Client: How can a minibinder cover exposed hydrophobic side chains while accommodating the histidines and charged groups beside them? That is the problem at this site on a DinB-like domain-containing protein from Chitinophagaceae.

Target: MKTATDLLQDFEEATNGYLDIVSGLSQDEINTVPNPGSWTAAQVTEHLCKSDIGMLRALNGPVYPTNRPPDAGVDNLRTVFLDFSTKLQSPDFIIPEDTTYDKDILMEAFKAGREQIGNAIISLDLTASCQMPIFGEPTRLELIYFVIFHTQRHINQVKRISEKLVSV

Starting binder: GGYTEEDLADLAEIARLQEEIRELLAKLSPNQQVMVRPIFMLQLAMSIGATPAQQLAVWRDIKRDLKRIVDAVLAGRGDEKDRDI

Here is the predicted structure of the unmutated complex.
């Protein structure tokens, strides 16, 4: 199990890797549909903001002692998010709005949520289990790995969007 | 404070939906269940701290989306979409 400092470093690396790509896109580029039926870079960023809000709710929510290794689910999470040869069915439950986003407002909202998650990594008991019935009851540690792997998956998506738009 | 009558009805419907969801999950293999759980962890996290009505909406969405996945698996095909979680 990694230390909180090492985990924070991995989280910051994933966050900054995402920001490096999206911050380089113009206001118009973040709102340009790269392919029919696909999300814009702004929509991917809003999706991550919504995901981060949910993760913060779980991290700050009810917890109980863990009766298993606190990282037992990490390898499964890595496989689900980072096996890029497996295409996941995208459910409708976190669909971004079909709208134009203000880049500065969106990026500041993303950074603010990420700062709160970073604070949670160093301040909370990461070994405690979250109450998520039916779907695994993950530890806070496993939720942080969820955030890291989910972010890394979307880094690949926004790289493809950026390359498609070509306006550098 | 206390729950309203509508809150209690919403909580009862959530419990009924949870039982249906357990039955849907049971139709998947153990490996398939491992693959779908992170998707629904995220969706469920959005309900934490929400009102019973907001929680009910989340559980309805979970049932709808899980049923789509289960139906696709039982038909012998996985549908693929361009939109990612």
């Amino acid at each position: 199990m990694k230390t909180a400092t090492d985990l924070l470093q991995d989280f910051e690396e994933a966050t900054n890797g995402y920001l490096d790509i999206v911050s380089g896109l113009s206001q118009d580029e973040i709102n340009t549909v790269p392919n029919p039926g696909s999300w814009t870079a702004a929509q991917v960023t809003e999706h991550l903001c919504k995901s981060d809000i949910g993760m913060l709710r779980a991290l700050n929510g009810p917890v109980y002692p863990t009766n298993r290794p606190p990282d037992a689910g990490v390898d499964n999470l890595r496989t689900v998010f980072l096996d890029f040869s497996t295409k996941l069915q995208s459910p409708d439950f976190i669909i971004p709005e079909d709208t134009t986003y203000d880049k500065d407002i969106l990026m500041e909202a993303f950074k603010a949520g990420r700062e709160q998650i970073g604070n949670a990594i160093i301040s909370l008991d990461l070994t405690a289990s979250c109450q998520m019935p039916i779907f695994g009851e993950p530890t806070r540690l496993e939720l942080i790995y969820f955030v890291i792997f989910h972010t890394q998956r979307h880094i690949n998506q926004v790289k493809r969007i950026s390359e498609k738009l070509v306006s550098v | 404070g206390g729950y309203t009558e509508e809150d209690l009805a919403d909580l009862a419907e959530i419990a009924r939906l949870q039982e249906e969801i357990r039955e849907l999950l049971a139709k998947l293999s153990p490996n398939q269940q491992v693959m779908v759980r992170p998707i629904f962890m995220l969706q469920l996290a959005m309900s934490i701290g929400a009102t019973p009505a907001q929680q009910l909406a989340v559980w309805r969405d979970i049932k709808r989306d899980l049923k789509r996945i289960v139906d696709a698996v039982l038909a012998g095909r996985g549908d693929e979409k361009d939109r990612d979680i």

Consultant: The binder lays helix 2 across the site, helices 1 and 3 meet the target's Ile134 and Phe135 loop, and the tail reaches the histidines. All structures and outcomes here are computed, not measured.

Client: What does the first trial, N31D/L42M, do?

Consultant: It is predicted to strengthen binding and becomes the current lead. In helix 2, Met42 keeps leucine's contacts with target Ser51, Met55, Phe93 and Ile94 and adds Phe146 and His150. Neither asparagine nor aspartate at binder position 31 holds a steady contact. Methionine's flexible reach may help, but neither mutation is tested alone.

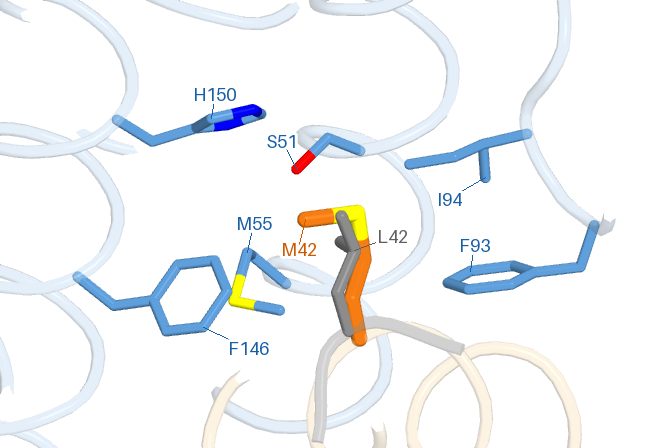
L42M, with the old side chain gray, the new one orange, and target Ser51, Met55, Phe93, Ile94, Phe146 and His150 blue. Only one of the repeated predictions is pictured each time, with dashes for its possible hydrogen bonds; only those that persist from model to model count as bonds in the text.

Client: And Q43W/A45Y, in the same helix?

Consultant: The calculation strongly disfavors it. Trp43 trades target Phe93 for Pro91. Where alanine sits against target Gly54, Tyr45 extends to Met55, Ala58, Met132, Pro138 and Leu143. The binder shifts, and its Met42 loses target Met55 and Ile94, suggesting that the two rings together disturb the helix's seating.

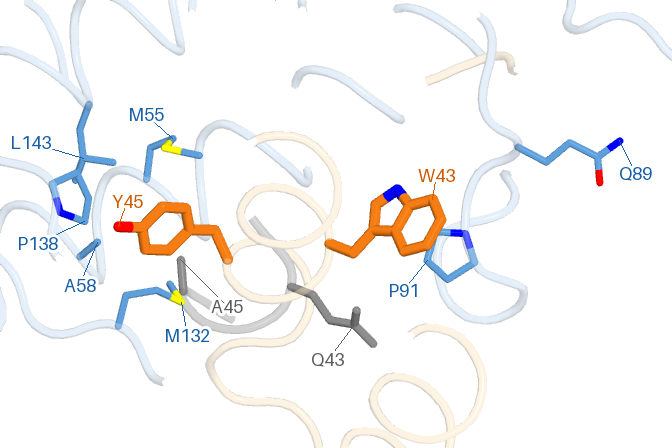
Q43W/A45Y among target residues including Met55, Ala58, Pro91 and Met132.

Client: What about D65Y/D84L?

Consultant: The predicted effect is negative. In the tail, Asp84 touches target Trp39 and His154 and hydrogen-bonds to Ser90 and Gln157, whereas leucine only grazes Lys87. In helix 3, position 65 loses target Pro91, and the binder moves. Losing the tail's polar contacts is a plausible cause, though either mutation could contribute.

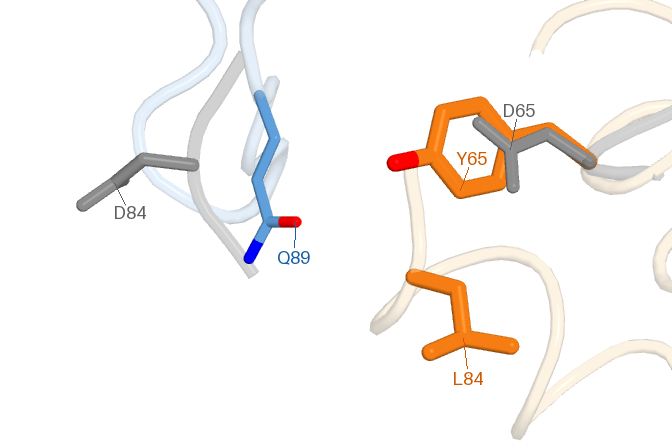
D65Y/D84L near target Gln89, with the old binder overlaid on the new pose.

Client: How does D82W fare?

Consultant: It is expected to reduce affinity. This tail aspartate only brushes target Lys87, while tryptophan lies against Leu88, Gln89 and Pro91. The added contacts do not explain the setback.

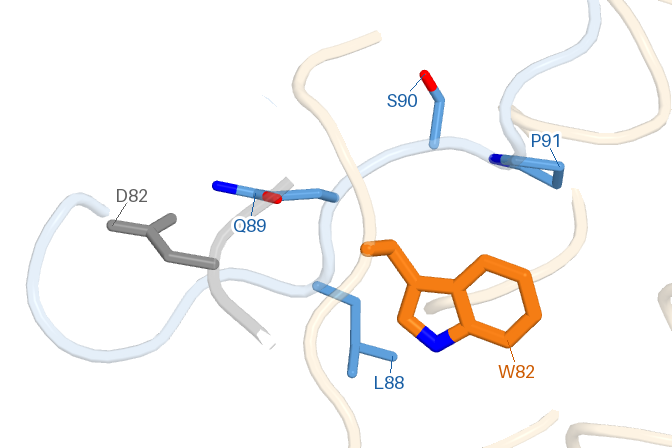
D82W with target Leu88, Gln89, Ser90 and Pro91, the old binder overlaid on the new pose.

Client: And E80W, nearby?

Consultant: Predicted binding is essentially unchanged, so the mutation is not kept. Glutamate skims target Gln89, and tryptophan rests on Leu88. Binder Met35 meanwhile loses target Val80, so gains and losses may cancel.

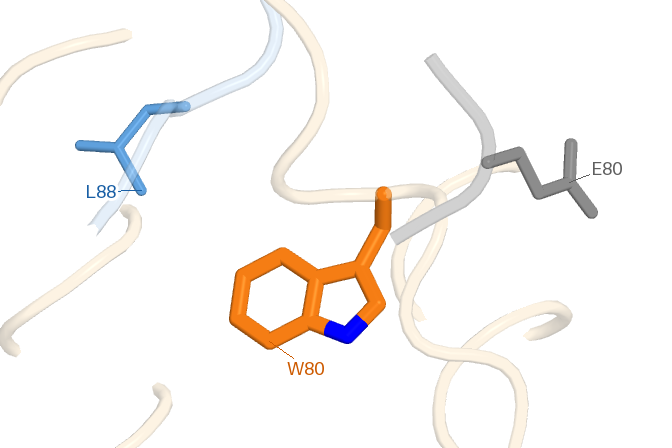
E80W beside target Leu88, with the old binder overlaid on the new pose.

Client: What happens with R37V/M42V/D84S?

Consultant: The predicted effect is strongly negative, and the binder cannot be placed reliably. In the current lead, Arg37 lies against target Phe135, Met42 reaches the patch around target Phe93, and Asp84 hydrogen-bonds to target Gln157. Shorter side chains may forfeit these contacts, and valine suits helices poorly, but the causes cannot be separated.

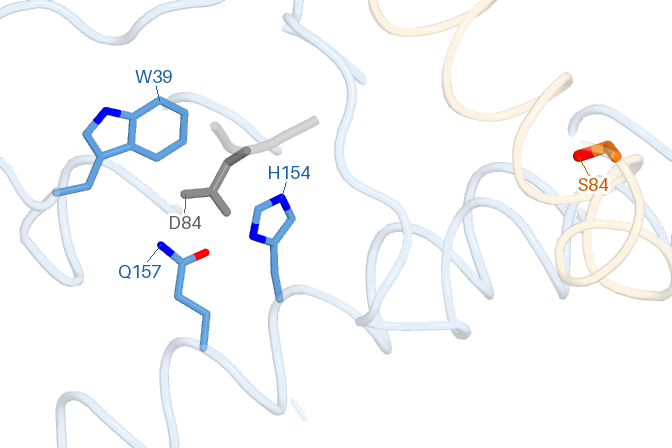
D84S with target Trp39, His154 and Gln157, the variant overlaid on the earlier design's pose.

Client: What does F40W do in helix 2?

Consultant: It is predicted to weaken binding. Tryptophan keeps phenylalanine's contact with target Phe135 and adds Pro91 and Phe93, but binder Met41 loses its own contact with target Phe135. The larger ring may disturb the fit around that loop.

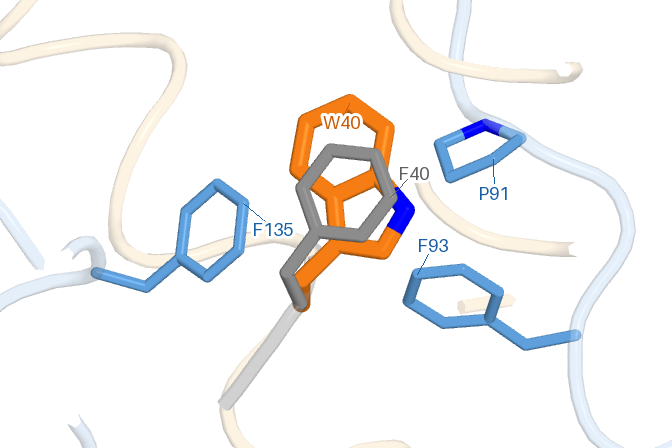
F40W with target Pro91, Phe93 and Phe135.

Client: And I21E, in helix 1?

Consultant: The calculation shows no clear preference, and the current lead stays. Isoleucine rests on target Ile134, while glutamate only skirts Ile134 and Phe135. Tolerance of a charge suggests that this position is peripheral.

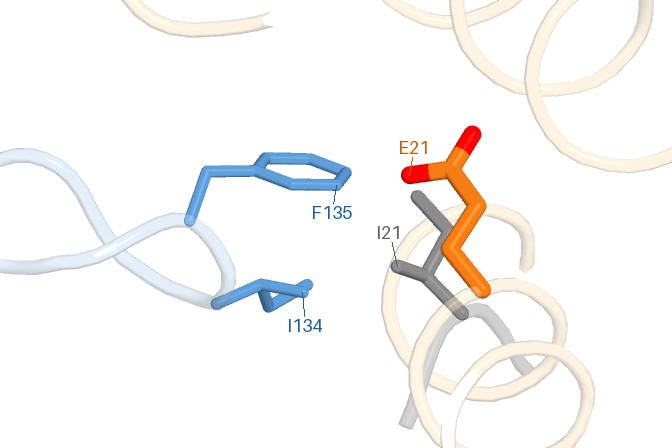
I21E beside target Ile134 and Phe135.

Client: How does the R22F/L44R/D65T trial turn out?

Consultant: It is expected to reduce affinity sharply. Binder positions 22 and 65 lose target Ile134 and Pro91, respectively. Arg44 retains leucine's contact with target Met132, reaches Phe135 and hydrogen-bonds to the Pro133 backbone. A charge against this hydrophobic loop may be costly, though the other losses could matter as much.

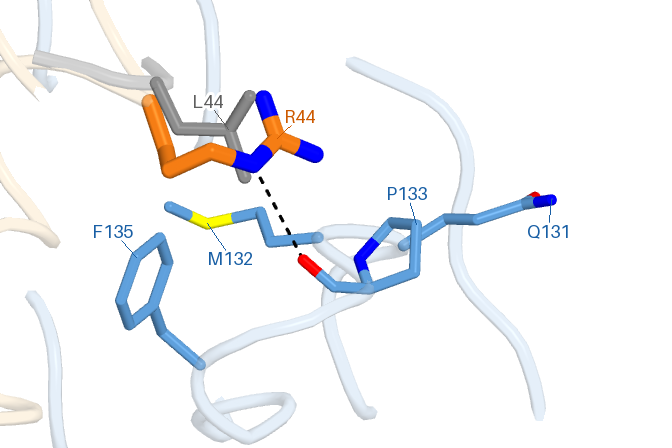
L44R with target Gln131, Met132, Pro133 and Phe135.

Client: What about V34M/F40L?

Consultant: This pair is disfavored by the calculation. Both helix 2 positions keep their target partners, Asn76 and Phe135 respectively, but binder Met46 loses target Gly54 and binder Trp59 loses target Pro133. Leucine may be a poor substitute for an aromatic ring here, though the contacts give no clear explanation.

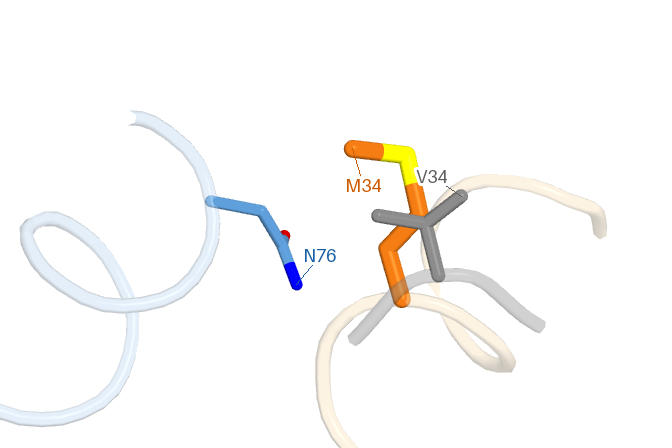
V34M beside target Asn76.

Client: And A45H?

Consultant: It is expected to enhance affinity and joins the current lead. Alanine touches target Gly54, whereas histidine reaches Arg57 and Ala58. Elsewhere, binder Ile21 and Leu25 gain target Phe135, and binder Asp31 meets target Val80, while a few other contacts lapse. A modest polar ring may suit this spot, or the benefit may lie in those wider adjustments.

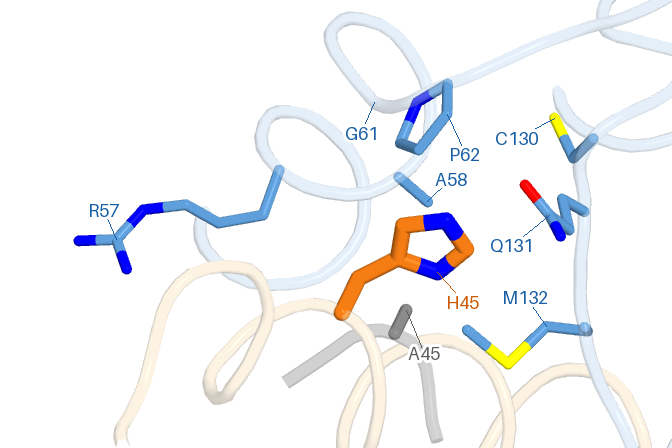
A45H among target residues including Arg57, Ala58 and Met132.

Client: What does R64Y do in helix 3?

Consultant: It is predicted to weaken binding greatly. Arg64 forms a salt bridge with target Asp92, and tyrosine finds no lasting partner. As this is a single mutation, the charge pairing probably matters.

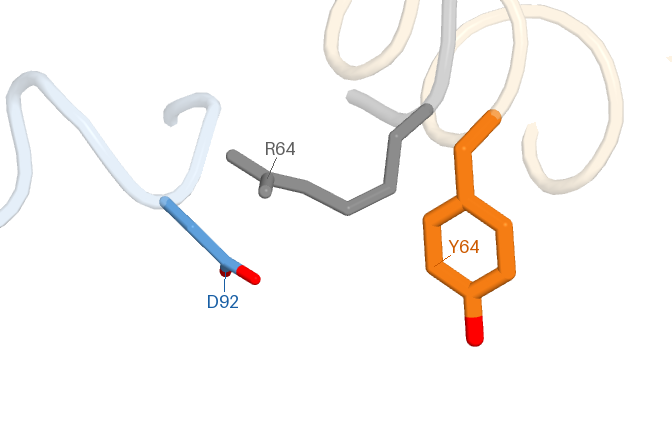
R64Y near target Asp92.

Client: How about M35I, in helix 2?

Consultant: The predicted effect is positive, and it is carried forward. Isoleucine keeps target Val80, Phe81 and Leu88 while giving up Thr86, and binder Asp82 gains a backbone hydrogen bond with target Trp39. A compact, less flexible side chain may fit this hydrophobic patch at a lower entropic cost.

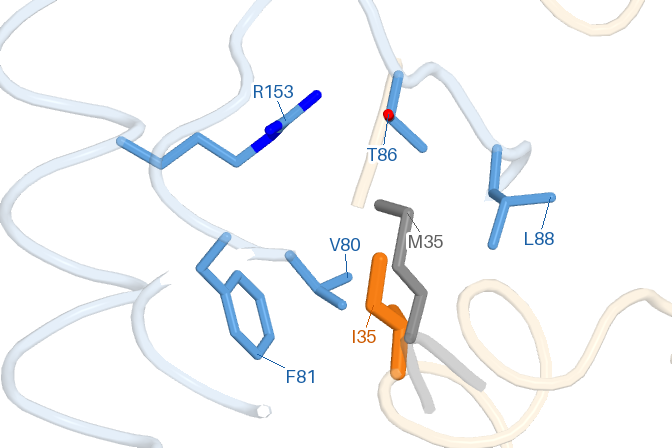
M35I with target Val80, Phe81, Thr86, Leu88 and Arg153.

Client: And I21R/F40V?

Consultant: The calculation heavily disfavors it and yields no trustworthy bound arrangement. In the current lead, both positions touch target Phe135, and Phe40 also meets target Pro91. Since binder position 21 tolerates glutamate, losing the ring is a reasonable suspect, but arginine may do its own harm.

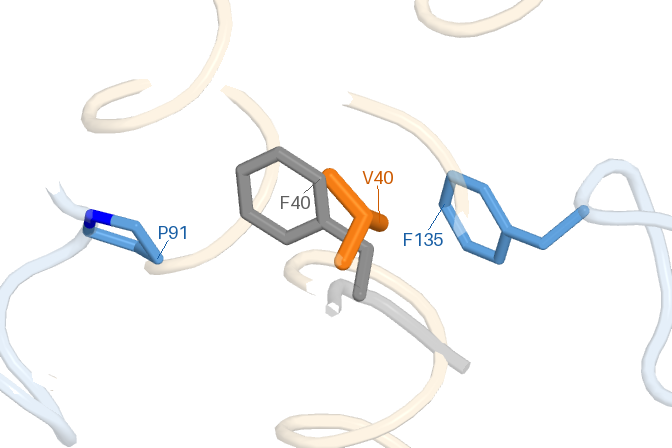
F40V with target Pro91 and Phe135, the variant overlaid on the earlier design's pose.

Client: What about I85H, at the binder's C-terminus?

Consultant: A large loss of affinity is expected. Ile85 nestles against target Leu88 through Pro91, while its backbone hydrogen-bonds to target His47, His150, His154 and Leu88. Histidine holds no steady contact, and the binder shifts. The aliphatic side chain probably positions the terminus for those bonds.

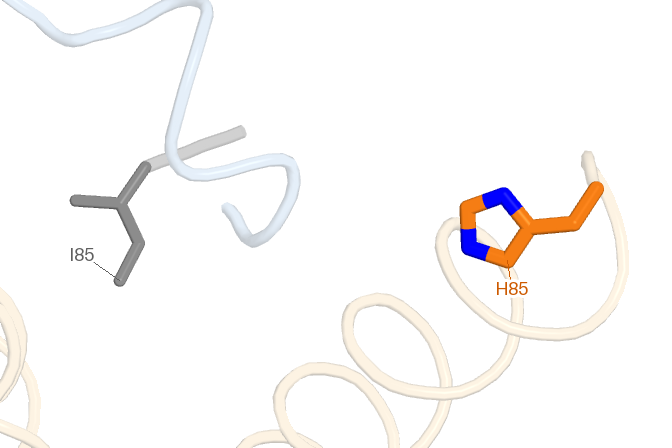
I85H, with the old binder overlaid on the new pose and no target residue close enough to draw.

Client: How does M42L/H45A/I48F fare?

Consultant: It is favored by the calculation and becomes the current lead. Binder positions 42 and 45 revert to their starting residues. Leu42 keeps target Gly54 and Met55, methionine's partners at this stage, and adds Ser51, Phe93 and Phe146. Ala45 retains target Arg57 and Ala58 but loses Met132. In the loop after helix 2, Ile48 hardly reaches target Met132, whereas Phe48 covers target Gly61, Pro62 and Met132 and makes a backbone hydrogen bond to Arg57. Its ring may take over from His45, though no variant isolates it.

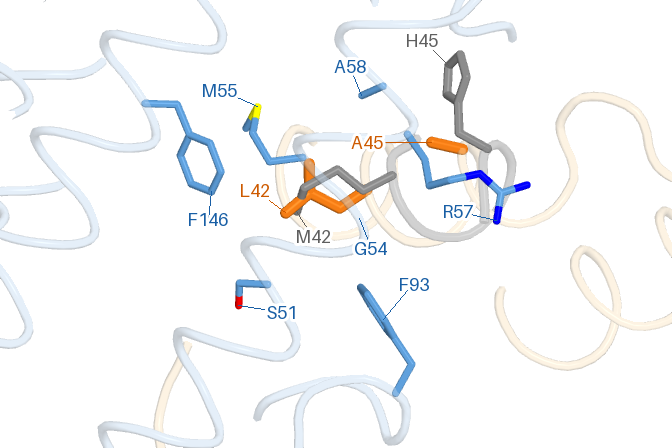
M42L/H45A with target Ser51, Gly54, Met55, Arg57, Ala58, Phe93 and Phe146.

Client: Which design is best overall?

Consultant: That one, which differs from the start by N31D/M35I/I48F. It is predicted to bind far better, with a confidently modelled interface.

Final binder: GGYTEEDLADLAEIARLQEEIRELLAKLSPDQQVIVRPIFMLQLAMSFGATPAQQLAVWRDIKRDLKRIVDAVLAGRGDEKDRDI

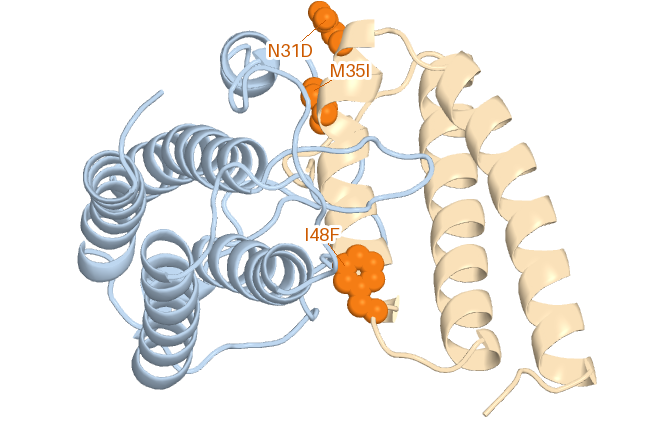
The final complex, with the target pale blue, the binder pale orange and side chains that differ from the start as orange spheres.

Client: So what does this target want from a binder?

Consultant: The predictions favor a largely hydrophobic helix 2. That means compact Ile35 against target Val80, Phe81 and Leu88, Phe40 against target Phe135, and leucine or methionine at position 42 near target Met55. Alanine or histidine suits binder position 45, and the best design pairs alanine with aromatic Phe48. Around this core, they favor positive Arg64 opposite target Asp92, aliphatic Ile85 holding the terminus by the target histidines, and probably acidic Asp84 in the tail.

They argue against tryptophan at binder positions 40 and 82. With less certainty, since these mutations come in combinations, they also discourage shrinking Phe40, charging position 44, or placing large rings at both 43 and 45. Extra contact alone is a poor guide: a larger side chain can touch more of this target and still lower predicted affinity.